# Side-chain substitutions at a nanobody interface with CsrA

Target, the translational regulator CsrA from Marinomonas: MLILTRRIGETIMIGDEIEVTVSGIKSNLIRIRTATPTLLTQTRKVGQAINIGDNISVEILSVKGMQVRLGITAPRDIAVHREEIYLKIKAEQSGAIASLAH

Starting binder, a 119-residue nanobody (VHH): QVKLEESGGGLVQAGRSLRLSCAASEHIFSIDIMGWFRQAPGKERESVAVIILSVLLTSYADSVKGRFTISRDNAKKTLYLQMNSLKPEDTAVYYCAAFSRRRFRGWSWGQGTQVTVSS

In silico complex, binder last:
């Protein structure tokens, strides 16, 4: 399980095709938008999860203010990144950014 | 897919300036990354300048920082590269490129425009 913190409006990439966005927080209800081949919006409480296909899950671990801690379970061959990191990696792979390591 | 068409290349004396343009076939809103890349004879293609549009981040190669400026005009669907204080080592074919994670799922490349800087 990978643990990531996201604020309202922020996105996680699961592989190259799955986008998971925290789209709203009302009290203890967290609105999650997933974009796969299809766009879905679902509401979850802390301790609940969203299942994507047979082998990917996104669990709401905790909420504090506008921040949500997410637990992502995915196969080892599927990378999970914050959106901004995903795009930096894509730019680096094309030769667009020479060094992220230093 | 997006079609990208570079223009503005040519022969220029060292120390002078040149502005490259890249026209895109669709609005930049559907694109996650746009950038300029270059390849000199006998060398690997390298990044020059990129805009990561979804997080509004710009990044430059160290060799061009302070001399080159990337910019965009969303209304004209155009990406620009202002190249100041040009050096002979800036001589290369310059490519415009765009990445979309969803629309065309990958990189799309222009045909390139030659920039030659004479001393």
């Amino acid at each position: 399980m990978l643990i990531l913190t996201r604020r309202i409006g922020e996105t996680i990439m699961i592989g190259d095709e799955i986008e998971v966005t925290v789209s709203g927080i009302k009290s203890n209800l967290i609105r999650i938008r997933t974009a796969t081949p299809t766009l879905l919006t679902q509401t979850r409480k802390v301790g609940q999860a969203i299942n994507i296909g047979d082998n990917i899950s996104v669990e709401i671990l905790s909420v504090k203010g506008m921040q949500v801690r997410l637990g992502i379970t995915a196969p080892r061959d599927i990378a999970v990144h914050r959106e901004e990191i995903y795009l930096k990696i894509k730019a680096e792979q094309s030769g667009a950014i020479a060094s992220l390591a230093h | 897919q997006v079609k990208l068409e570079e223009s503005g290349g040519g022969l220029v004396q060292a120390g002078r300036s040149l502005r490259l343009s890249c026209a895109a076939s669709e609005h930049i809103f559907s694109i996650d990354i746009m950038g300029w890349f270059r390849q000199a004879p006998g060398k690997e293609r390298e990044s020059v300048a990129v805009i990561i549009l979804s997080v509004l981040l710009t990044s430059y190669a160290d060799s061009v920082k302070g001399r080159f400026t990337i910019s965009r005009d969303n209304a004209k669907k155009t990406l620009y590269l202002q190249m100041n204080s040009l050096k002979p080592e800036d001589t290369a074919v310059y490519y415009c490129a765009a990445f979309s994670r969803r629309r065309f799922r990958g990189w799309s490349w222009g045909q390139g425009t030659q920039v030659t800087v004479s001393s």

The site centred on a target helix bearing Glu83, Glu84, Leu87, Lys88, Lys90, Ala91 and Ser94, followed by a loop containing Ala96 and Ile97. Nearby lay the target's strand residues Met13 and Glu19 and loop residue Glu17. All three binder CDRs and part of the framework touched this surface. Numbering is sequential along each chain and follows no antibody scheme.

All structures and binding outcomes described here were computed, not measured. At each step, a script made substitutions in the best design so far, termed the incumbent.

## CDR3 against the helix and neighbouring glutamates

Step 1 introduced Arg101Gly/Arg102His. Binder Arg101 had packed against target Met13, Glu19 and Glu83 and formed salt bridges with those glutamates, while binder Arg102 also paired with Glu19. Predicted binding with these substitutions worsened sharply, and the complex could not be modelled reliably. Removing positive charge from an acidic patch was a plausible cause, although the two changes could not be separated.

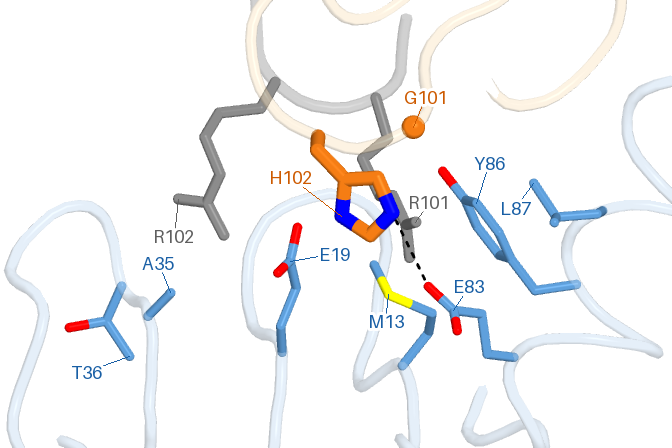
Arg101Gly/Arg102His near target Met13, Glu19 and Glu83, with old side chains in gray, new ones in orange and target residues in blue. Dashes in these pictures mark polar contacts in a single prediction; the text counts only contacts that most of the models share.

Step 2 tested Phe99Val, replacing a binder ring that rested on target Leu87 and Lys90. The substitution was predicted to be a major setback, and no dependable placement emerged. Valine is hydrophobic but short, and probably could not cover the leucine and the aliphatic stem of the lysine as a ring did.

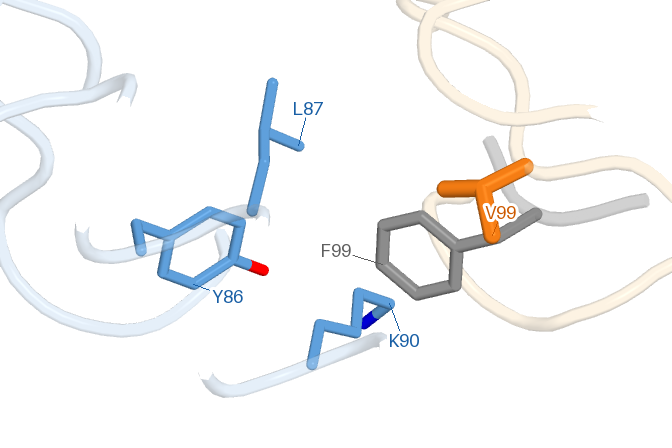
Phe99Val beside target Tyr86, Leu87 and Lys90.

Step 3 made Trp107His, where the binder's indole had lain against target Ser94. The computed affinity conferred by Trp107His trailed that of the incumbent by a wide margin, and the binding geometry became uncertain. The smaller, more polar imidazole may have covered too little of the helix or given less support to CDR3 itself.

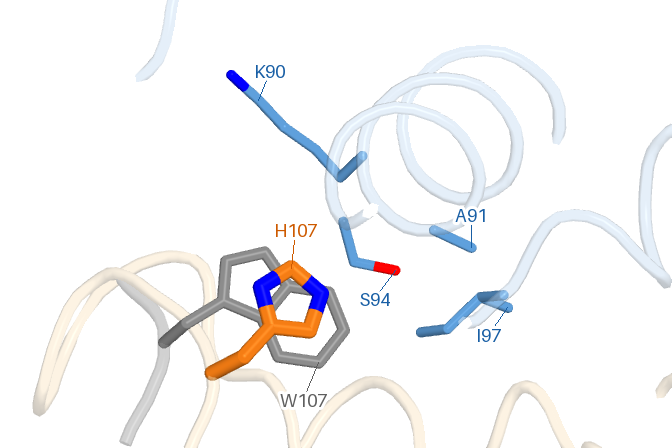
Trp107His near target Lys90, Ala91, Ser94 and Ile97.

Step 4 combined Phe99Ser/Arg105Leu. Binder Phe99 contacted target Leu87 and Lys90, and binder Arg105 formed a salt bridge with target Glu17. Carrying this pair, the modelled complex appeared far less stable than the incumbent and had no well-defined arrangement. Given step 2, loss of the ring could have sufficed, so the value of Arg105 remained unresolved.

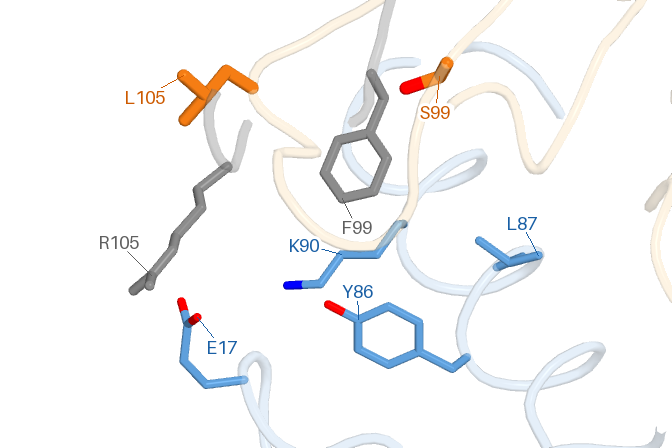
Phe99Ser/Arg105Leu with target Glu17, Leu87 and Lys90.

## The CDR loops around target Glu83 and Leu87

Step 5 introduced Val55Tyr/Arg101Lys. Binder Val55, in CDR2, had touched only target Glu84, while Arg101 lay among target Met13, Glu19 and Glu83. Predicted binding with the pair improved, and this design became the incumbent.

Tyr55 packed against target Glu10, Glu83 and Glu84 and hydrogen-bonded to Glu83. Lys101 preserved the arginine's contacts, including its salt bridges, and also reached target Tyr86. Elsewhere, binder Leu57 met target Glu84, and binder Asp32 came close to the like-charged Glu83. A longer, polar side chain at 55 plausibly suited the acidic surface, but this step could not apportion the gain.

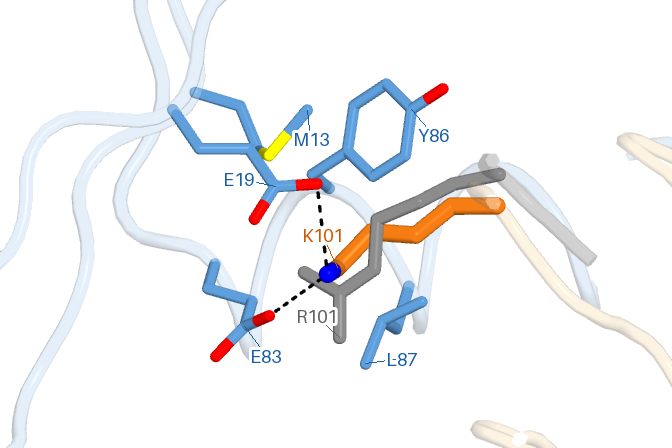
Arg101Lys among target Met13, Glu19, Glu83 and Tyr86.

Step 6 paired Ile33Val/Ile52Thr. Binder Ile33, in CDR1, touched target Leu87, and Ile52, in CDR2, touched Leu87 and Lys88. The pair was predicted to be a setback. Both new residues still met Leu87, but Thr52 no longer reached Lys88. Thinner hydrophobic coverage of the helix was a likely explanation, with neither substitution individually implicated.

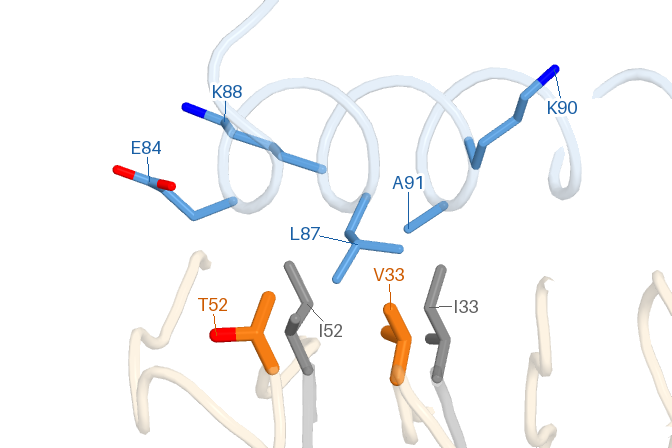
Ile33Val/Ile52Thr facing target Leu87, Lys88 and Ala91.

Step 7 tested Tyr55His, replacing the binder tyrosine that packed on target Glu10, Glu83 and Glu84 and hydrogen-bonded to Glu83. The expected affinity conferred by Tyr55His roughly equalled that of the incumbent, which was retained. Histidine kept the hydrogen bond and the Glu84 contact, although packing on Glu10 and Glu83 lapsed, as did the contact of binder Leu57 with Glu84. Hydrogen bonding may therefore have mattered more here than ring size.

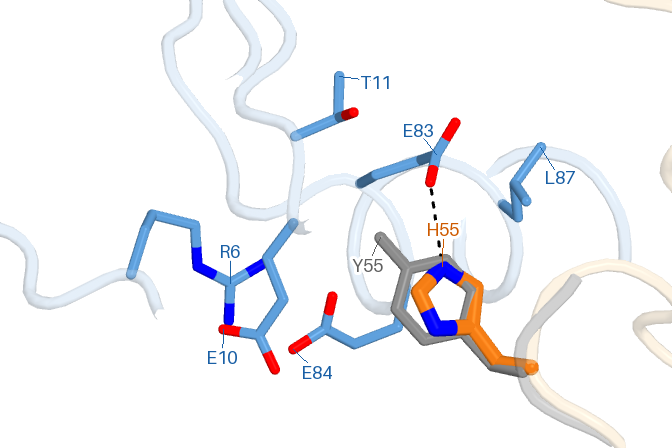
Tyr55His near target Glu10, Glu83 and Glu84.

Step 8 made Arg102Trp. In the incumbent, binder Arg102 formed a salt bridge with target Glu19 and a hydrogen bond to the backbone of target Thr36. Carrying Arg102Trp, the modelled complex appeared about as stable as the incumbent, and the substitution was not adopted.

The indole packed against target Glu17 and Glu19 and hydrogen-bonded to Glu19. Binder Ser47, Val50 and Trp107 gained contact with target Ala96, while Trp107 lost Ala91. The new interactions apparently offset the lost ion pair, suggesting that charge at 102 was replaceable.

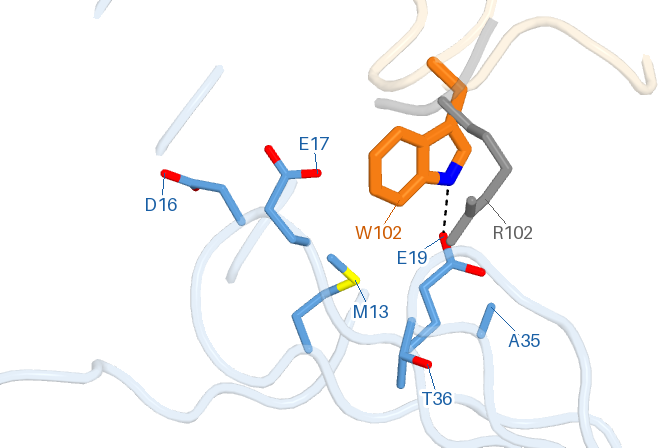
Arg102Trp beside target Glu17, Glu19 and Thr36.

Step 9 introduced Asp32Ile in CDR1. The binder aspartate touched target Leu87 and sat near the negative charge of Glu83. Predicted binding with Asp32Ile worsened greatly, and no trustworthy model of the complex resulted. The contacts did not explain this, since isoleucine should have suited a leucine neighbour and relieved the repulsion. The aspartate may have helped to shape the binder's loops.

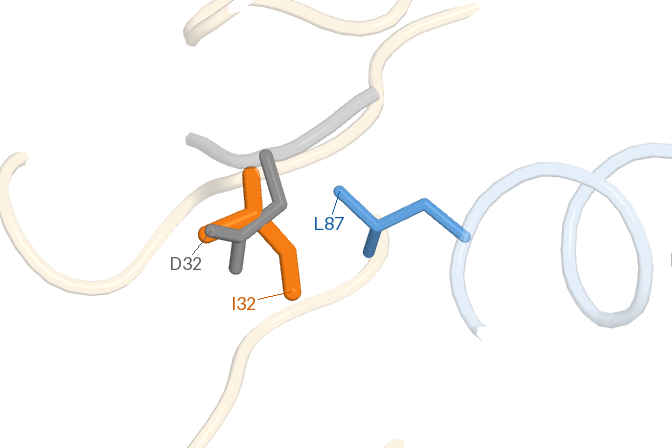
Asp32Ile next to target Leu87.

Step 10 tested Phe99Tyr, adding a hydroxyl to the binder ring that lay on target Leu87 and Lys90. The substitution was predicted to be an improvement and was carried forward. Tyr99 packed on the same residues and showed no new hydrogen bond, so the contacts left the gain unexplained. Unlike valine or serine, tyrosine preserved the aromatic surface, and its polar tip may have suited the surroundings of the lysine.

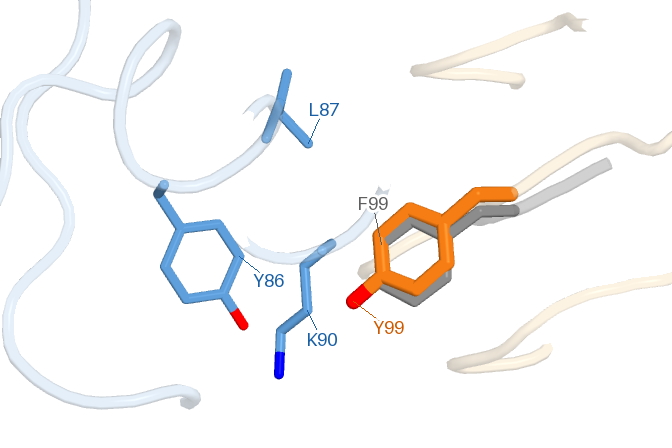
Phe99Tyr against target Tyr86, Leu87 and Lys90.

Step 11 combined Tyr99Glu/Arg102Phe. Binder Tyr99 covered target Leu87 and Lys90, and binder Arg102 packed and paired with target Glu19. The computed affinity conferred by these substitutions fell far below that of the incumbent, with no credible bound arrangement. Any attraction between Glu99 and Lys90 did not rescue the design. Loss of the ring at 99 fitted the earlier results, but phenylalanine at 102, which lacks the hydrogen-bond donor of tryptophan, could also have contributed.

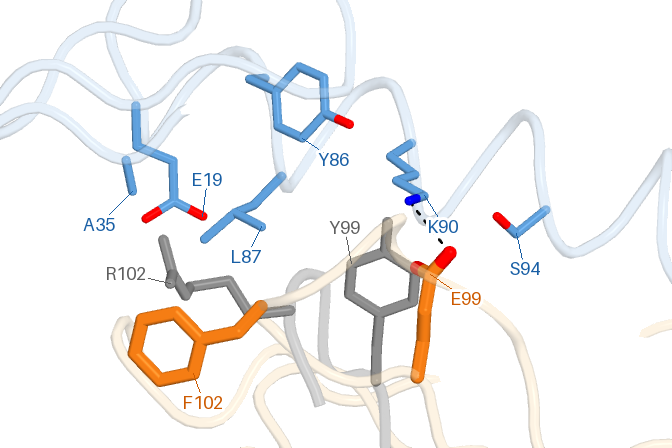
Tyr99Glu/Arg102Phe with target Glu19, Leu87 and Lys90.

## CDR2 and adjoining CDR1 and CDR3 positions

Step 12 made Ser54Lys at a CDR2 position that had no persistent contact with the target. Carrying Ser54Lys, the modelled complex appeared more stable than the incumbent, which it replaced. The binder shifted on the target, and Lys54 formed a salt bridge with target Glu83 and hydrogen bonds to Thr11 and the backbone of Gly9. Its length and charge probably let it link the acidic helix to the neighbouring strand, beyond the reach of serine.

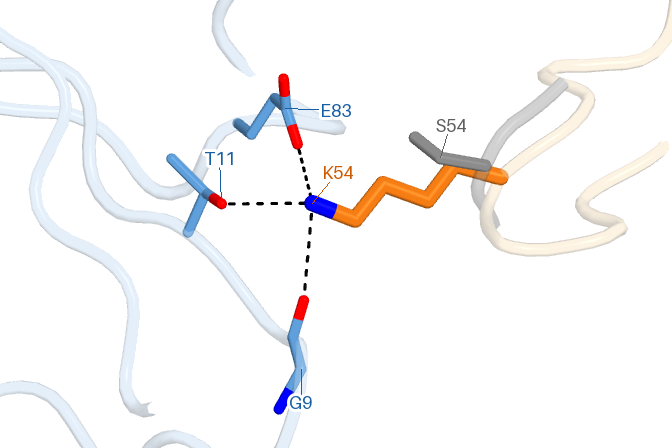
Ser54Lys with target Gly9, Thr11 and Glu83.

Step 13 tested Leu57Ile, where the binder leucine rested on target Glu84. Predicted binding with Leu57Ile held roughly steady, and leucine was kept. Isoleucine maintained that contact and also touched target Lys88. The two isomers apparently served about equally well against the stems of these charged residues.

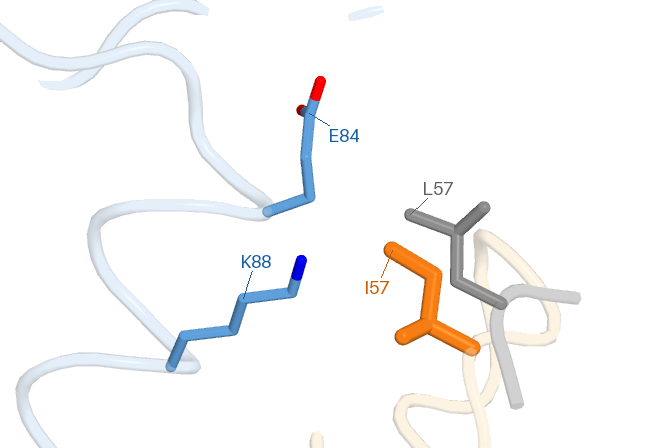
Leu57Ile beside target Glu84 and Lys88.

Step 14 introduced Tyr55Phe/Gly106Tyr. Binder Tyr55 packed on target Glu10, Glu83 and Glu84, and by now hydrogen-bonded to the Thr11 backbone as well as to Glu83. Binder Gly106, in CDR3, had no regular target partner. The pair was predicted to be a setback.

The binder moved, and Phe55 packed on target Glu83, Glu84 and Leu87 without hydrogen bonding, while Tyr106 found no lasting contact. Binder Lys54 lost its bonds to target Gly9 and Thr11, and Leu57 left Glu84. New packing of binder Ile33 on target Lys90 and Ala91, and of Arg105 on Glu17, did not compensate. The missing hydroxyl was the more evident suspect, though this step did not isolate it.

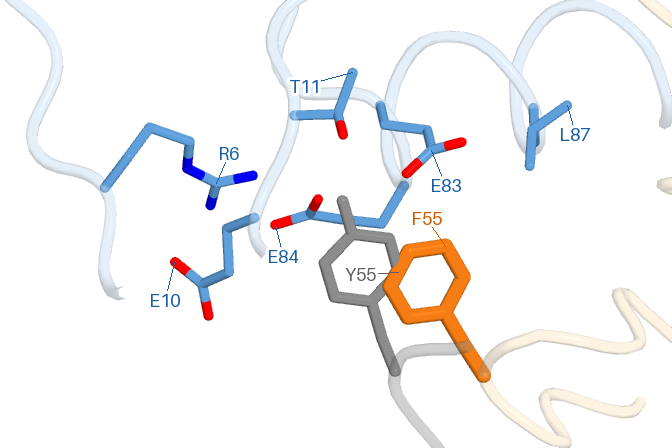
Tyr55Phe near target Glu10, Thr11, Glu83, Glu84 and Leu87.

Step 15 made Thr58Ile at a CDR2 position with no sustained target contact. The expected affinity conferred by Thr58Ile approximately matched that of the incumbent, which stayed in place. Ile58 was likewise unengaged, although binder Phe37 picked up target Ser94. The position probably lay too far from the target for added hydrophobicity to help.

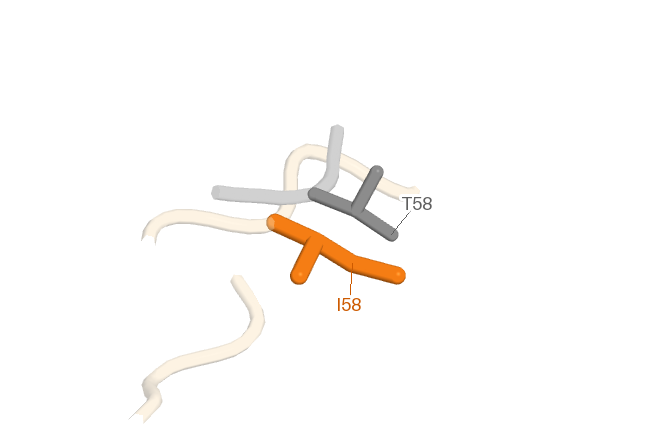
Thr58Ile, with no target residue near enough to be drawn.

Step 16 tested Ile52Phe. The binder isoleucine was seated against target Glu84, Leu87 and Lys88. Carrying Ile52Phe, the modelled complex appeared less stable than the incumbent. The ring retained Leu87 and Lys88 and reached target Leu100, but lost Glu84. Together with the threonine variant, which included a second change, this suggested a preference for a medium-sized aliphatic side chain.

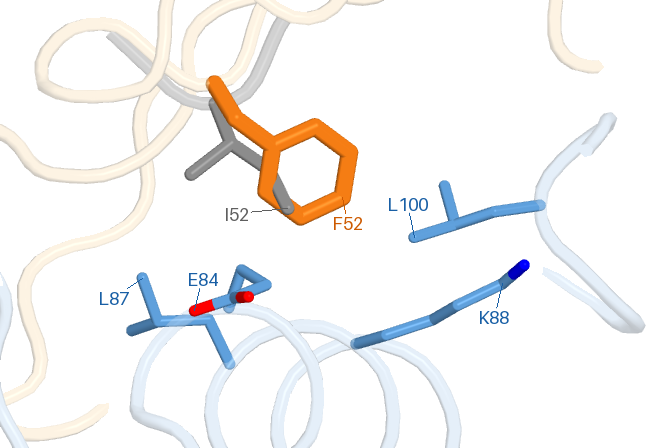
Ile52Phe among target Glu84, Leu87, Lys88 and Leu100.

Step 17 applied Asp32Ile to the updated incumbent, in which binder Asp32 still touched target Leu87 and lay close to Glu83. Predicted binding with the substitution again worsened markedly. This time a model was obtained, with the binder displaced and Ile32 on Leu87. Binder Trp109 gained target Ala98, but Lys101 lost its packing on Met13 and its salt bridge with Glu83. The aspartate may thus have acted indirectly, by helping to position CDR3.

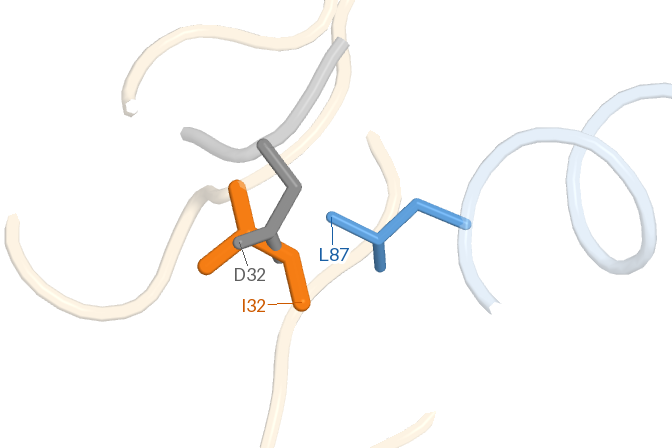
Asp32Ile alongside target Leu87.

Step 18 tested Tyr55Phe alone, removing the hydroxyl from the binder residue that packed on target Glu10, Glu83 and Glu84 and hydrogen-bonded to Glu83 and the Thr11 backbone. The substitution was predicted to be a setback.

Phe55 again lay on target Glu83, Glu84 and Leu87 without hydrogen bonds. Binder Lys54 lost target Gly9 and Thr11, and Leu57 lost Glu84, while new packing of binder Ile33 on Ala91, Lys54 on Glu83 and Arg105 on Glu17 failed to make up the difference. Tyr55Phe could therefore account for step 14. Since histidine had been tolerated earlier, a hydrogen-bonding ring appeared to be the useful feature.

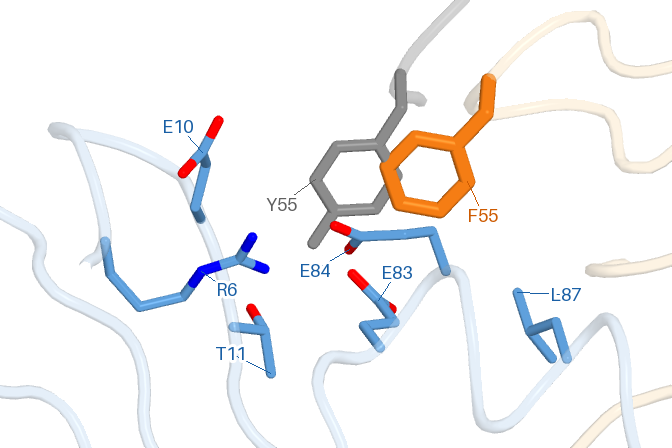
Tyr55Phe with target Glu10, Thr11, Glu83, Glu84 and Leu87.

## The interface as a whole

The best design came from step 12 and carried Ser54Lys/Val55Tyr/Phe99Tyr/Arg101Lys. Its predicted binding was far better than that of the starting nanobody, although confidence in the modelled interface was only moderate.

Final binder: QVKLEESGGGLVQAGRSLRLSCAASEHIFSIDIMGWFRQAPGKERESVAVIILKYLLTSYADSVKGRFTISRDNAKKTLYLQMNSLKPEDTAVYYCAAYSKRRFRGWSWGQGTQVTVSS

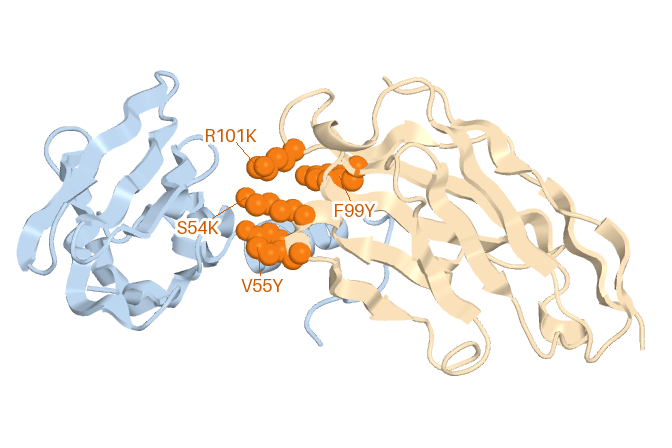
The whole final complex, with the target in pale blue, the binder in pale orange and side chains that differ from the start as orange spheres.

The predictions favored hydrophobic coverage of the target helix around Leu87. Binder position 99 called for an aromatic ring against Leu87 and Lys90, with tyrosine preferred to phenylalanine. Isoleucine was the best residue tried at 52 and, on weaker evidence, at 33. Tryptophan was favored at 107, against target Ala91 and Ser94.

Around the target's glutamates, the predictions favored positive charge and hydrogen-bond donors. Binder Lys54 and Lys101 converged on Glu83, with Lys101 also pairing with Glu19, and Tyr55 linked Glu83 to the Thr11 backbone. Binder Arg102 and Arg105 faced target Glu17, and Arg102 also engaged Glu19, although tryptophan was tolerated at 102 and Arg105 was never varied alone. Isoleucine at 57 or 58 made little difference.

The changes to avoid, by these predictions, were loss of the ring at 99, histidine at 107, phenylalanine at 52 or 55, and removal of the charges at 101 and 102 together. Isoleucine at 32 was also strongly disfavored, even though the aspartate it replaced sat beside a like charge on the target.